User: The surface to be covered belongs to a DUF7684 family protein from Brevundimonas sp. It combines two helices, the edge of a strand, and loops rich in acids and histidines. The binder is an 85-residue minibinder. What holds them together at the outset?
Target sequence: MTLEVVFPLPVSYVHLTAGEKPVGTLPAAPFIAVIVGARSVEANWQSAVSHWLVENRCLYACSWGVDAEAWHDSIDWANLEADGFNVTEASHVMTTCHDEESLDEVFWFAGHATHHGVITLEHVLIVDISPEAREADMLSRYAQAQTLEDED
Starting binder sequence: MRKYRIYFSRQFARLMRRIIKHIKAGNIDDEVINLLKQAESYVVYYLNDPDYDPDDPDDRLYRLRLESELRFIDLLYKRVERAQQ

This is the structural model for those sequences.
């Protein structure tokens, strides 16, 4: 077997305003979410977003920024609840916490270094938790991050 | 959720990023092998957690994650071995 996959993975973007019902176009195929936390959020809303992502085929979540640890745990909790506390190899959600990395490093990781174990992941969704939408900025940063040299 | 899981999550992501960058650059050497051994050692350590409770669904979820991480490490080992032949 080889690791020759077409990288970087394609990307799309959704902006969520804290406290408002999550809405947006989600990938049709299983996807990786990069949760970009630009501000603190209420736990109940965080849980609602996490359930929304998990129930719509997010199988890998990379948390970054404000509340990254809480986002990591919220996704795990949503995964358990969505599967009636009986997750399987096919339904479990991978989570990684990246709050000690730059956003460019997390974007590179999401585009090249994610692996679910049993399900092929084909798409990155940037989930931007910010006061205002910044789609062009985030998509540009994702693209630029894929060409950066690694700084260990 | 157990607190060590977030700490391992950070460390694992760093190791995997470094390993994959070396492989993609064609730098298949003893450093990549040592990084893979380190990543595998961490995963195996947590798979052997003596406090694992099979009746705790949270523990079962984490074990599935560790098993998937180990599968990925095994795939990377195979990639490295082929390149060294």

Model: Two of the binder's helices do the work. On helix 1, Arg10, Arg14 and Arg17 form salt bridges with target acids Glu69, Asp99, Glu100, Glu101 and Glu105, while Ile20 and Lys21 lie against target Trp108. On helix 3, Leu61 and Leu64 cover target Leu80, Val87 and His92, Arg65 pairs with target Asp76, and Ser68 hydrogen-bonds to target His92. No experimental measurements are used here: structures and binding effects alike are computational predictions.

User: Take a candidate with P57A, L61N and L64Y, all on helix 3. How does it fare?

Model: It comes out behind in the prediction, so the parent stays. Leu61 touches target Asp76, Leu80, Val87 and His92; Asn61 keeps only Leu80 and Val87, adding a hydrogen bond to target Asn79. Tyr64 loses Leu64's contact with target Val87, while Ala57 still reaches target Phe85. A likely reason is that polar Asn suits this greasy patch less well than Leu, but the three substitutions can't be separated.

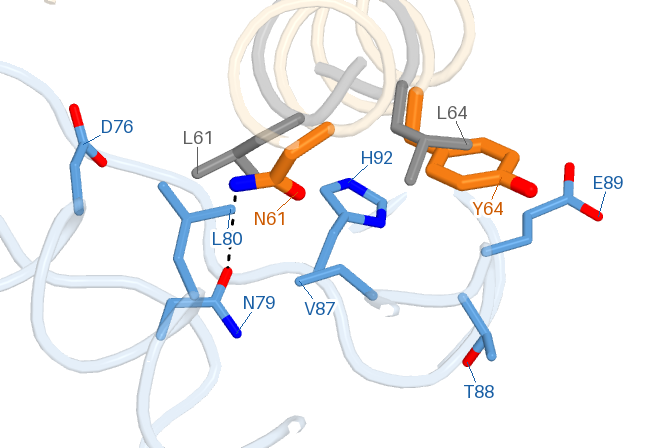
L61N and L64Y, with the old side chains in gray, the new ones in orange and target residues Asp76, Asn79, Leu80, Val87, Thr88, Glu89 and His92 in blue. The close-ups each come from a single predicted structure, whose polar contacts are dashed; some don't hold up in repeat predictions, and the text doesn't count them.

User: What about M1I at the binder's start, K21T on helix 1 and L75V on helix 3?

Model: This candidate also comes out behind, and the parent is unchanged. Met1 loses its contacts with target Asp76 and Trp77 when it becomes Ile. Lys21 rests on target Trp108 and Asp150, whereas Thr21 only grazes that area, and Val75 has a weaker hold on target His115 than Leu75. All three new side chains are smaller or shorter, which probably costs contact; which loss matters most is unknown.

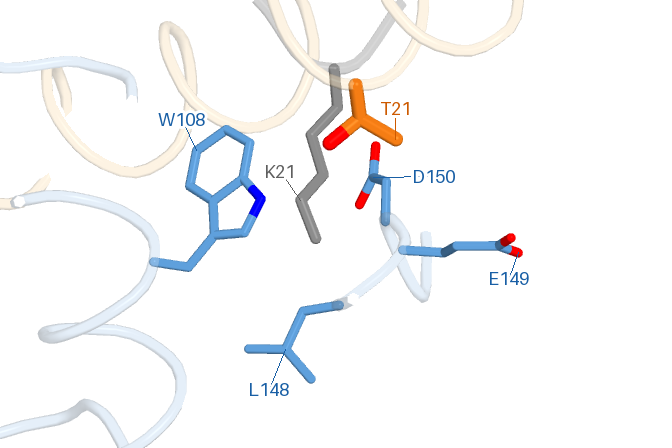
K21T beside target residues Trp108, Leu148, Glu149 and Asp150.

User: Next, A13P in the middle of helix 1 and R71D on helix 3.

Model: The pair comes out ahead in the prediction and becomes the new parent. Ala13 touches only target Phe109; Pro13 also meets Thr96 and His98. Arg71 gives up a salt bridge with target Glu89, and Asp71 hydrogen-bonds to target His115 instead. Nearby, Arg10 loses its salt bridge with target Glu100. The broader contact of Pro13 may help, but the two substitutions arrive together and neither can claim the gain.

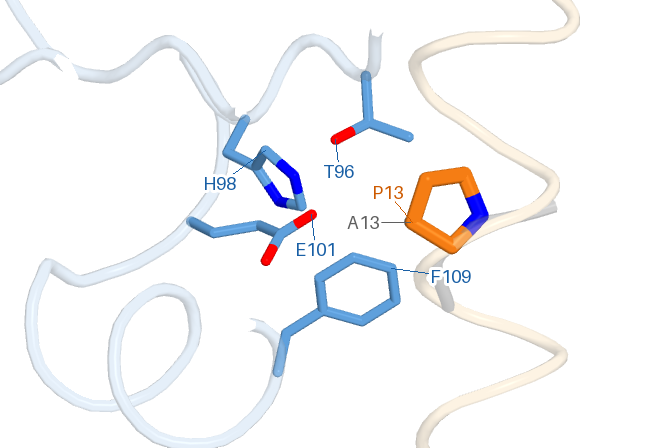
A13P beside target residues Thr96, His98, Glu101 and Phe109.

User: On that new parent, try R17T on helix 1 with P57F and L61Y on helix 3.

Model: The prediction hardly moves, so the parent stays. Thr17 keeps contact with target Trp108 but loses Arg17's salt bridge with target Glu105. In exchange, Phe57 adds target Leu80 to Phe85, and Tyr61 keeps Leu61's neighbors while gaining hydrogen bonds to target Asp76 and Asn79. Ile6 also loses its contacts. The larger aromatic side chains may offset what is lost on helix 1.

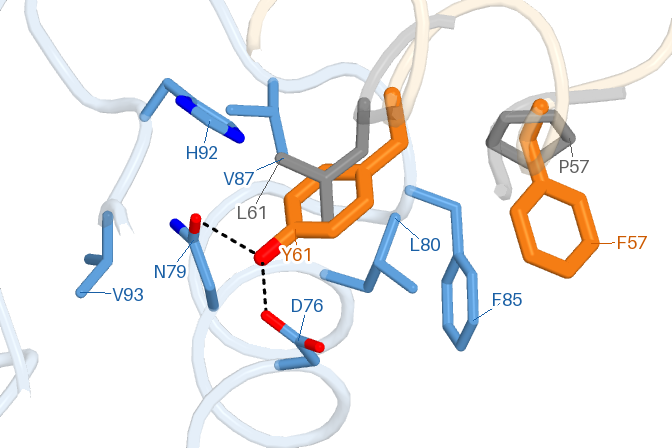
P57F and L61Y beside target residues Asp76, Asn79, Leu80, Phe85, Val87, His92 and Val93.

User: Now a candidate that swaps basic residues: K21R on helix 1 and R60K on helix 3.

Model: It is predicted to be tolerated, with no real change, and the parent is kept. Arg21 lies against target Trp108 just as Lys21 does. Lys60 loses Arg60's hydrogen bond to the backbone of target Phe85 and merely brushes Asn86. Both swaps preserve positive charge, which may be why so little changes.

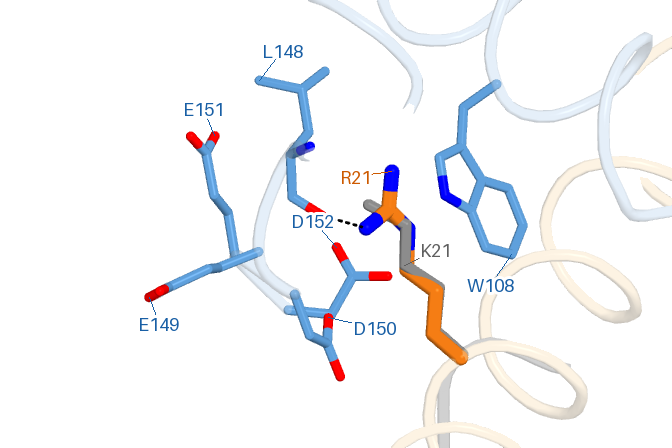
K21R beside target residues Trp108, Leu148, Glu149, Asp150, Glu151 and Asp152.

User: And R18E on helix 1, with R60W and S68Q on helix 3?

Model: That candidate comes out behind, leaving the parent in place. Arg18 has only a faint contact with target Asp152, and Glu18 has none. Trp60 trades a hydrogen bond to the backbone of target Phe85 for broad contact with Leu80, Phe85, Asn86 and Val87. Gln68 loses Ser68's hydrogen bonds to target His92 and the backbone of His116, bonding instead to the backbones of Glu89 and Gly117. The longer Gln may fit less well where Ser sits, though the blame can't be assigned.

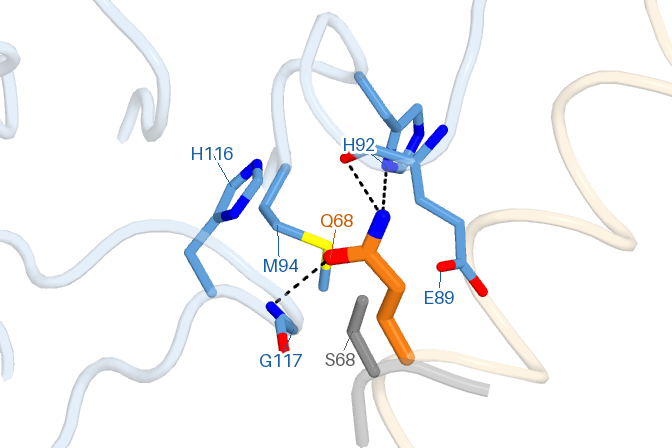
S68Q beside target residues Glu89, His92, Met94, His116 and Gly117.

User: Consider E69D and L76G, both on helix 3.

Model: No meaningful change is predicted, and the parent carries on. The binder's Glu69 rests on target Met94; Asp69, a shorter acid, only just reaches it. Leu76 has no steady target contact to lose, and Gly76 gains only a glancing one with target Leu3. Little contact is at stake, which plausibly explains the flat result.

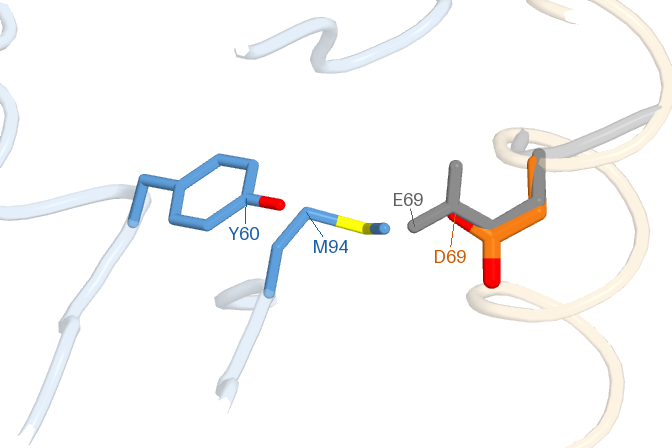
E69D beside target residues Tyr60 and Met94.

User: What happens with I6T near the start of helix 1 and L64F on helix 3?

Model: The pair is predicted to be tolerated, about level with the parent, which remains. Ile6 touches target Glu69, His72 and Cys97, and Thr6 loses all three. Phe64, by contrast, keeps every neighbor of Leu64: target Val87, Thr88, Glu89 and His92. Phe is also large and nonpolar, so it probably replaces Leu without much cost.

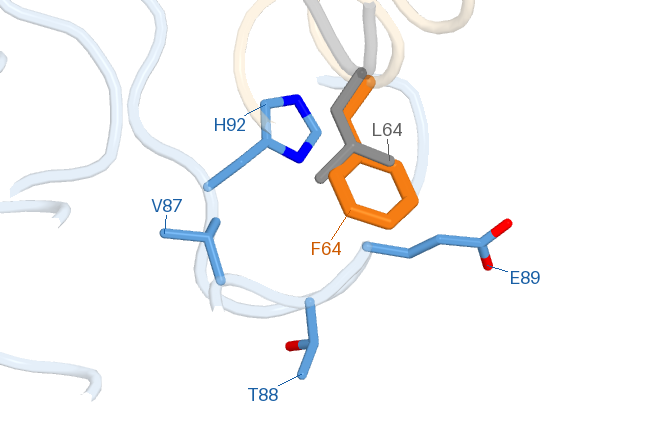
L64F beside target residues Val87, Thr88, Glu89 and His92.

User: Then K3E on helix 1 and Q38E on helix 2.

Model: The outcome is essentially level, and the parent stands. Neither position has a steady target contact before or after the substitution. Being away from the interface is the likely reason that two added negative charges make little difference.

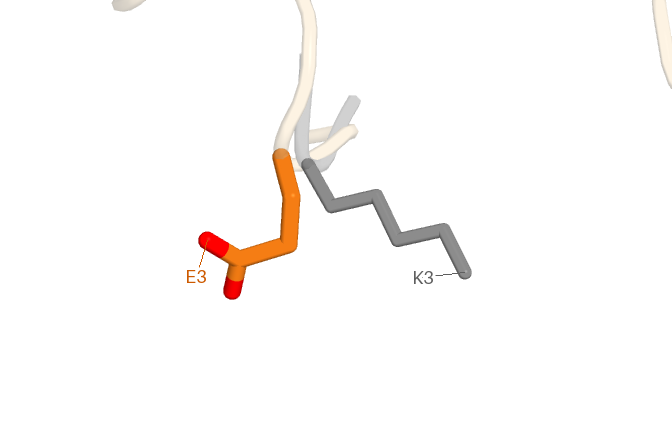
K3E on the binder, with no target residue close enough to be drawn.

User: Two aromatic substitutions on helix 1 come next: R18Y and K21F.

Model: They are predicted to be tolerated, neither ahead nor behind, so the parent is retained. Phe21 keeps target Trp108 and adds Glu149 and Asp150, while Tyr18 loses Arg18's faint touch on target Asp152. Ile6 again loses its target contacts. Aromatic Phe seems able to stand in for Lys beside Trp108.

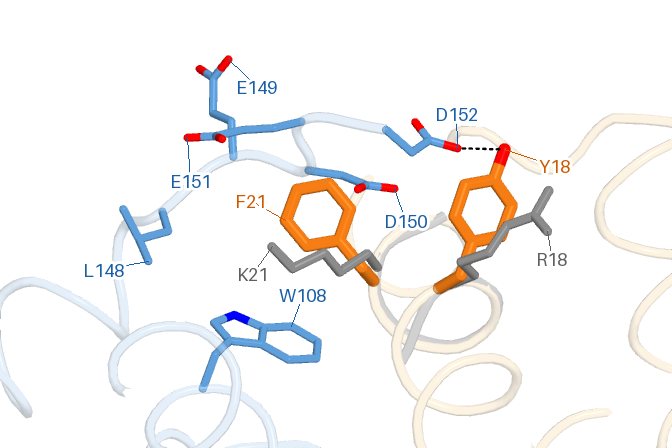
R18Y and K21F beside target residues Trp108, Leu148, Glu149, Asp150, Glu151 and Asp152.

User: How about K21L, with R79D near the end of helix 3?

Model: Again the prediction stays about where it was, and so does the parent. Leu21 holds target Trp108 and adds Glu149. Asp79 replaces Arg79's slight contact with target Leu3 by hydrogen bonds to Thr2 and the backbone of Met1. Those new bonds bring no predicted gain, and the contacts don't explain why.

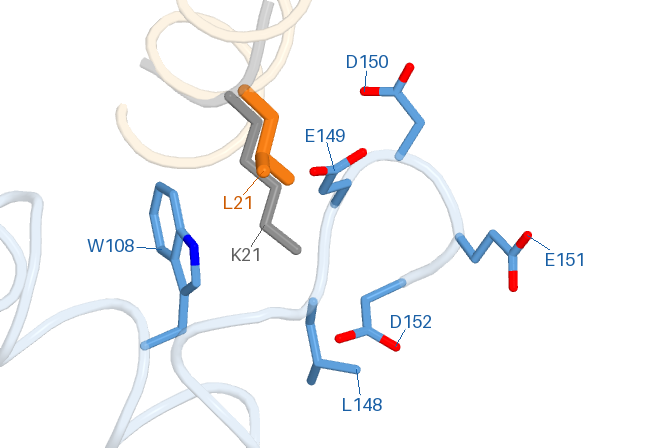
K21L beside target residues Trp108, Leu148, Glu149, Asp150, Glu151 and Asp152.

User: Now three substitutions along helix 1: R5H, S9L and R10Y.

Model: This candidate is predicted to be strongly damaging, falling far behind the parent, which stays. Ser9 hydrogen-bonds to target His72 and the backbone of Thr95, and its own backbone pairs with that of Cys97. Leu9 has none of these bonds, only packing against Glu69, His72 and Cys97. Arg10's salt bridges with target Glu69 and Asp99 shrink to a faint touch from Tyr10. Position 5 has no steady contact either way. Losing positive charge beside two acids is a probable cause, but S9L and R10Y can't be told apart.

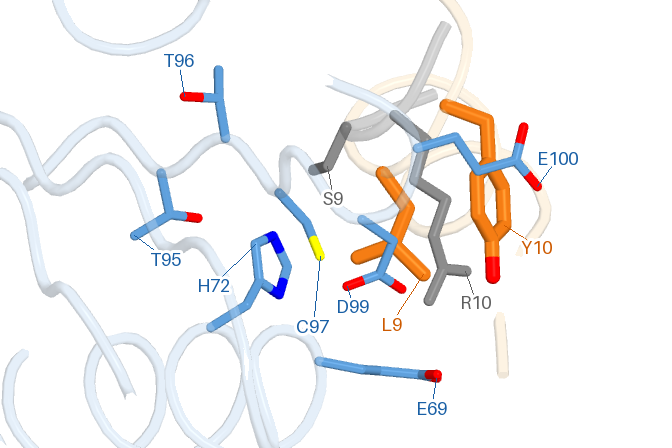
S9L and R10Y beside target residues Glu69, His72, Thr95, Thr96, Cys97, Asp99 and Glu100.

User: What of K21Q on helix 1 with R60S on helix 3?

Model: It is predicted to be tolerated, with the parent unchanged. Gln21 keeps target Trp108 and adds Glu149. Ser60 loses Arg60's hydrogen bond to the backbone of target Phe85 and touches nothing steadily. Gln is still long enough to cover Trp108, which may be what counts there.

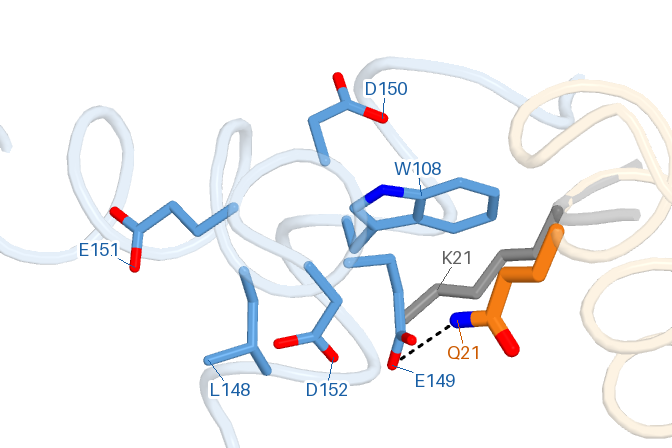
K21Q beside target residues Trp108, Leu148, Glu149, Asp150, Glu151 and Asp152.

User: Try P13A, which restores the starting residue on helix 1, with R65K and R82E on helix 3.

Model: The result is about even, so the parent keeps Pro13. Ala13 retreats to target Phe109 alone, while Arg10 regains its salt bridge with target Glu100. Lys65 keeps Arg65's salt bridge with target Asp76 and its hydrogen bond to Thr95, but loses the one to the backbone of Val93. Position 82 touches nothing. Lys carries the same charge as Arg, which probably makes it an acceptable partner for Asp76.

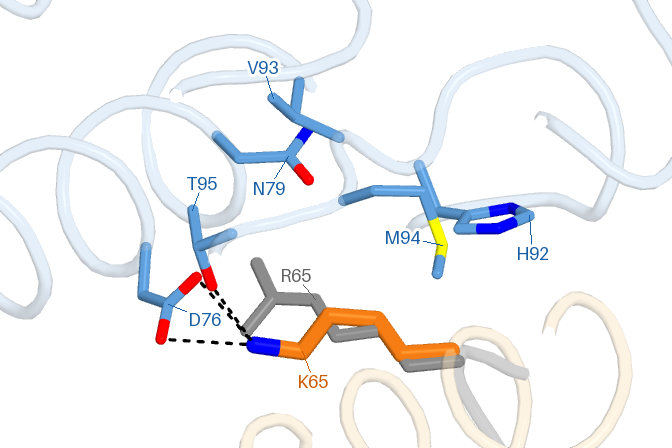
R65K beside target residues Asp76, Asn79, His92, Val93, Met94 and Thr95.

User: Then Y42L on helix 2, combined with R65K and E69H on helix 3.

Model: This one comes out ahead in the prediction and becomes the parent. Lys65 again holds target Asp76 and Thr95, and His69 rests on target Met94 as the binder's Glu69 did. Ser68 shifts its backbone hydrogen bond from target His116 to Gly117. Position 42 has no steady target contact. Removing a negative charge from a binder that faces many acids may help, but the gain belongs to the set, not to E69H alone.

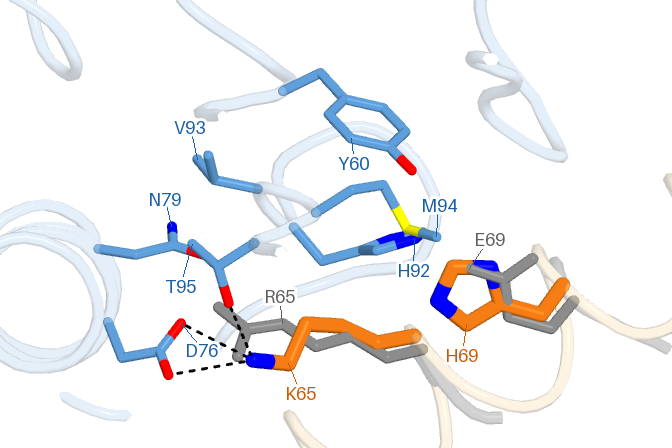
R65K and E69H beside target residues Tyr60, Asp76, Asn79, His92, Val93, Met94 and Thr95.

User: With that parent, what do K24L on helix 1 and V44L on helix 2 do?

Model: Very little: the candidate is predicted to be tolerated, and the parent stays. Leu24 rests on target His112 just as Lys24 does, and position 44 has no steady target contact in either form. The preserved contact at position 24 probably accounts for the level result.

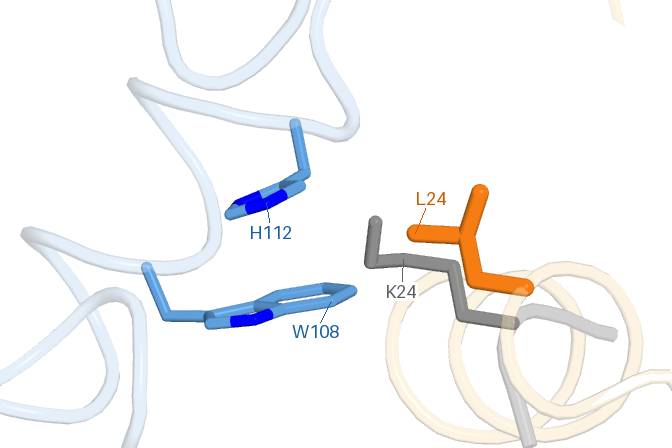
K24L beside target residues Trp108 and His112.

User: And a charge reversal at two helix 1 positions, R10E and K21E?

Model: It comes out behind, so the parent is kept. Arg10 makes salt bridges with target Glu69 and Asp99; Glu10 instead sits close to target Glu100, like charge against like. Glu21 still touches target Trp108 and hydrogen-bonds to the backbone of Asp150. Repulsion between acids at position 10 is a reasonable explanation, though K21E may contribute.

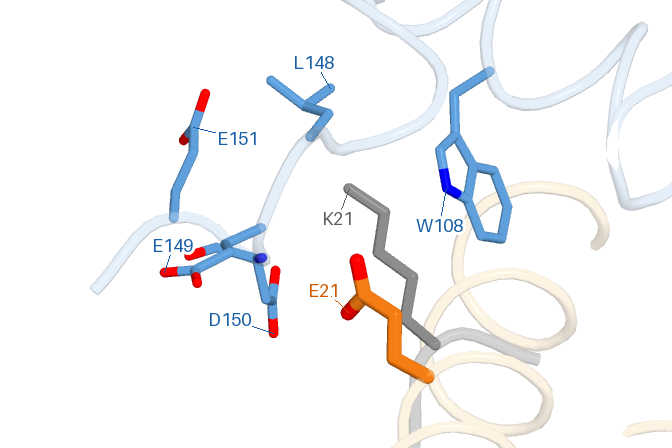
K21E beside target residues Trp108, Leu148, Glu149, Asp150 and Glu151.

User: Finally, I20D on helix 1 with S68R and H69F on helix 3.

Model: The trio comes out behind in the prediction, and the parent remains. Ile20 touches target Trp108 and Ala113; Asp20 loses Ala113 and touches Leu3 instead. Arg68 still meets target His92 and Met94 but makes none of Ser68's hydrogen bonds. Phe69 keeps Met94 and adds Thr96. A charged Asp is probably a poor match for Trp108, yet the three effects remain mixed.

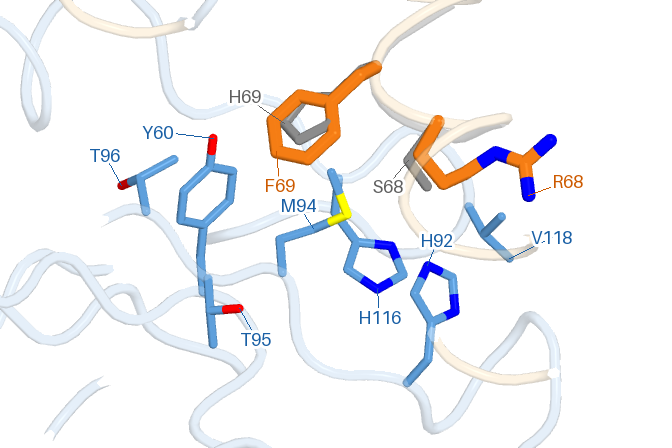
S68R and H69F beside target residues Tyr60, His92, Met94, Thr95, Thr96, His116 and Val118.

User: Which design is the overall best, then?

Model: It is the parent carrying A13P, R71D, Y42L, R65K and E69H, predicted to be better than the starting design.
Final binder sequence: MRKYRIYFSRQFPRLMRRIIKHIKAGNIDDEVINLLKQAESLVVYYLNDPDYDPDDPDDRLYRLKLESHLDFIDLLYKRVERAQQ

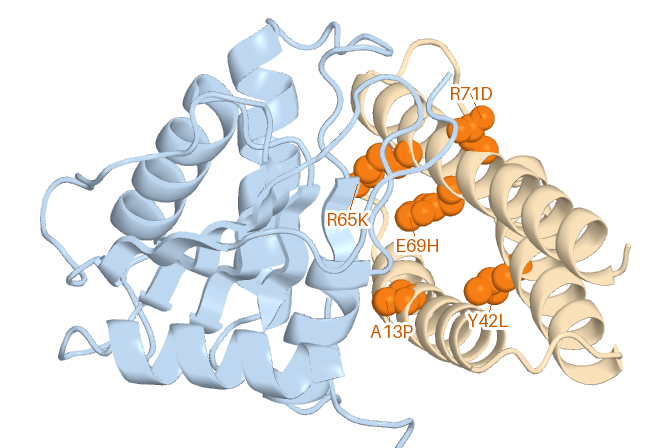
The whole final complex, with the target in pale blue, the binder in pale orange and the side chains that differ from the start as orange spheres.

User: What does this target want from a binder?

Model: The predictions favor positive charge on helix 1 facing the target's acids, above all Arg10 near Glu69 and Asp99: both candidates that replace it fall behind, though never alone. Keep Ser9 too, since S9L appears in the most damaging set. Arg17 looks less critical, as R17T is tolerated alongside larger aromatics on helix 3.

Beside target Trp108, position 21 accepts Lys, Arg, Phe, Leu or Gln; short Thr and acidic Glu appear only in candidates that fall behind. Ile20 is best left nonpolar, with the caution that I20D is tested only in company.

On helix 3, positions 61 and 64 favor large side chains over target Leu80, Val87 and His92. Leu or Tyr serves at 61 and Leu or Phe at 64, while L61N and L64Y share a losing set. Position 65 wants a positive charge for target Asp76, and either Arg or Lys supplies it. Small, polar Ser68 is worth keeping, because both longer replacements sit in losing candidates. His69 and Asp71 belong to winning sets, but their separate contributions are unresolved, as is that of Pro13, since P13A is tolerated.

Avoid placing acids against the target's acids, or trimming side chains that cover its nonpolar surface. Positions without steady target contact, such as 3 and 38, offer more freedom.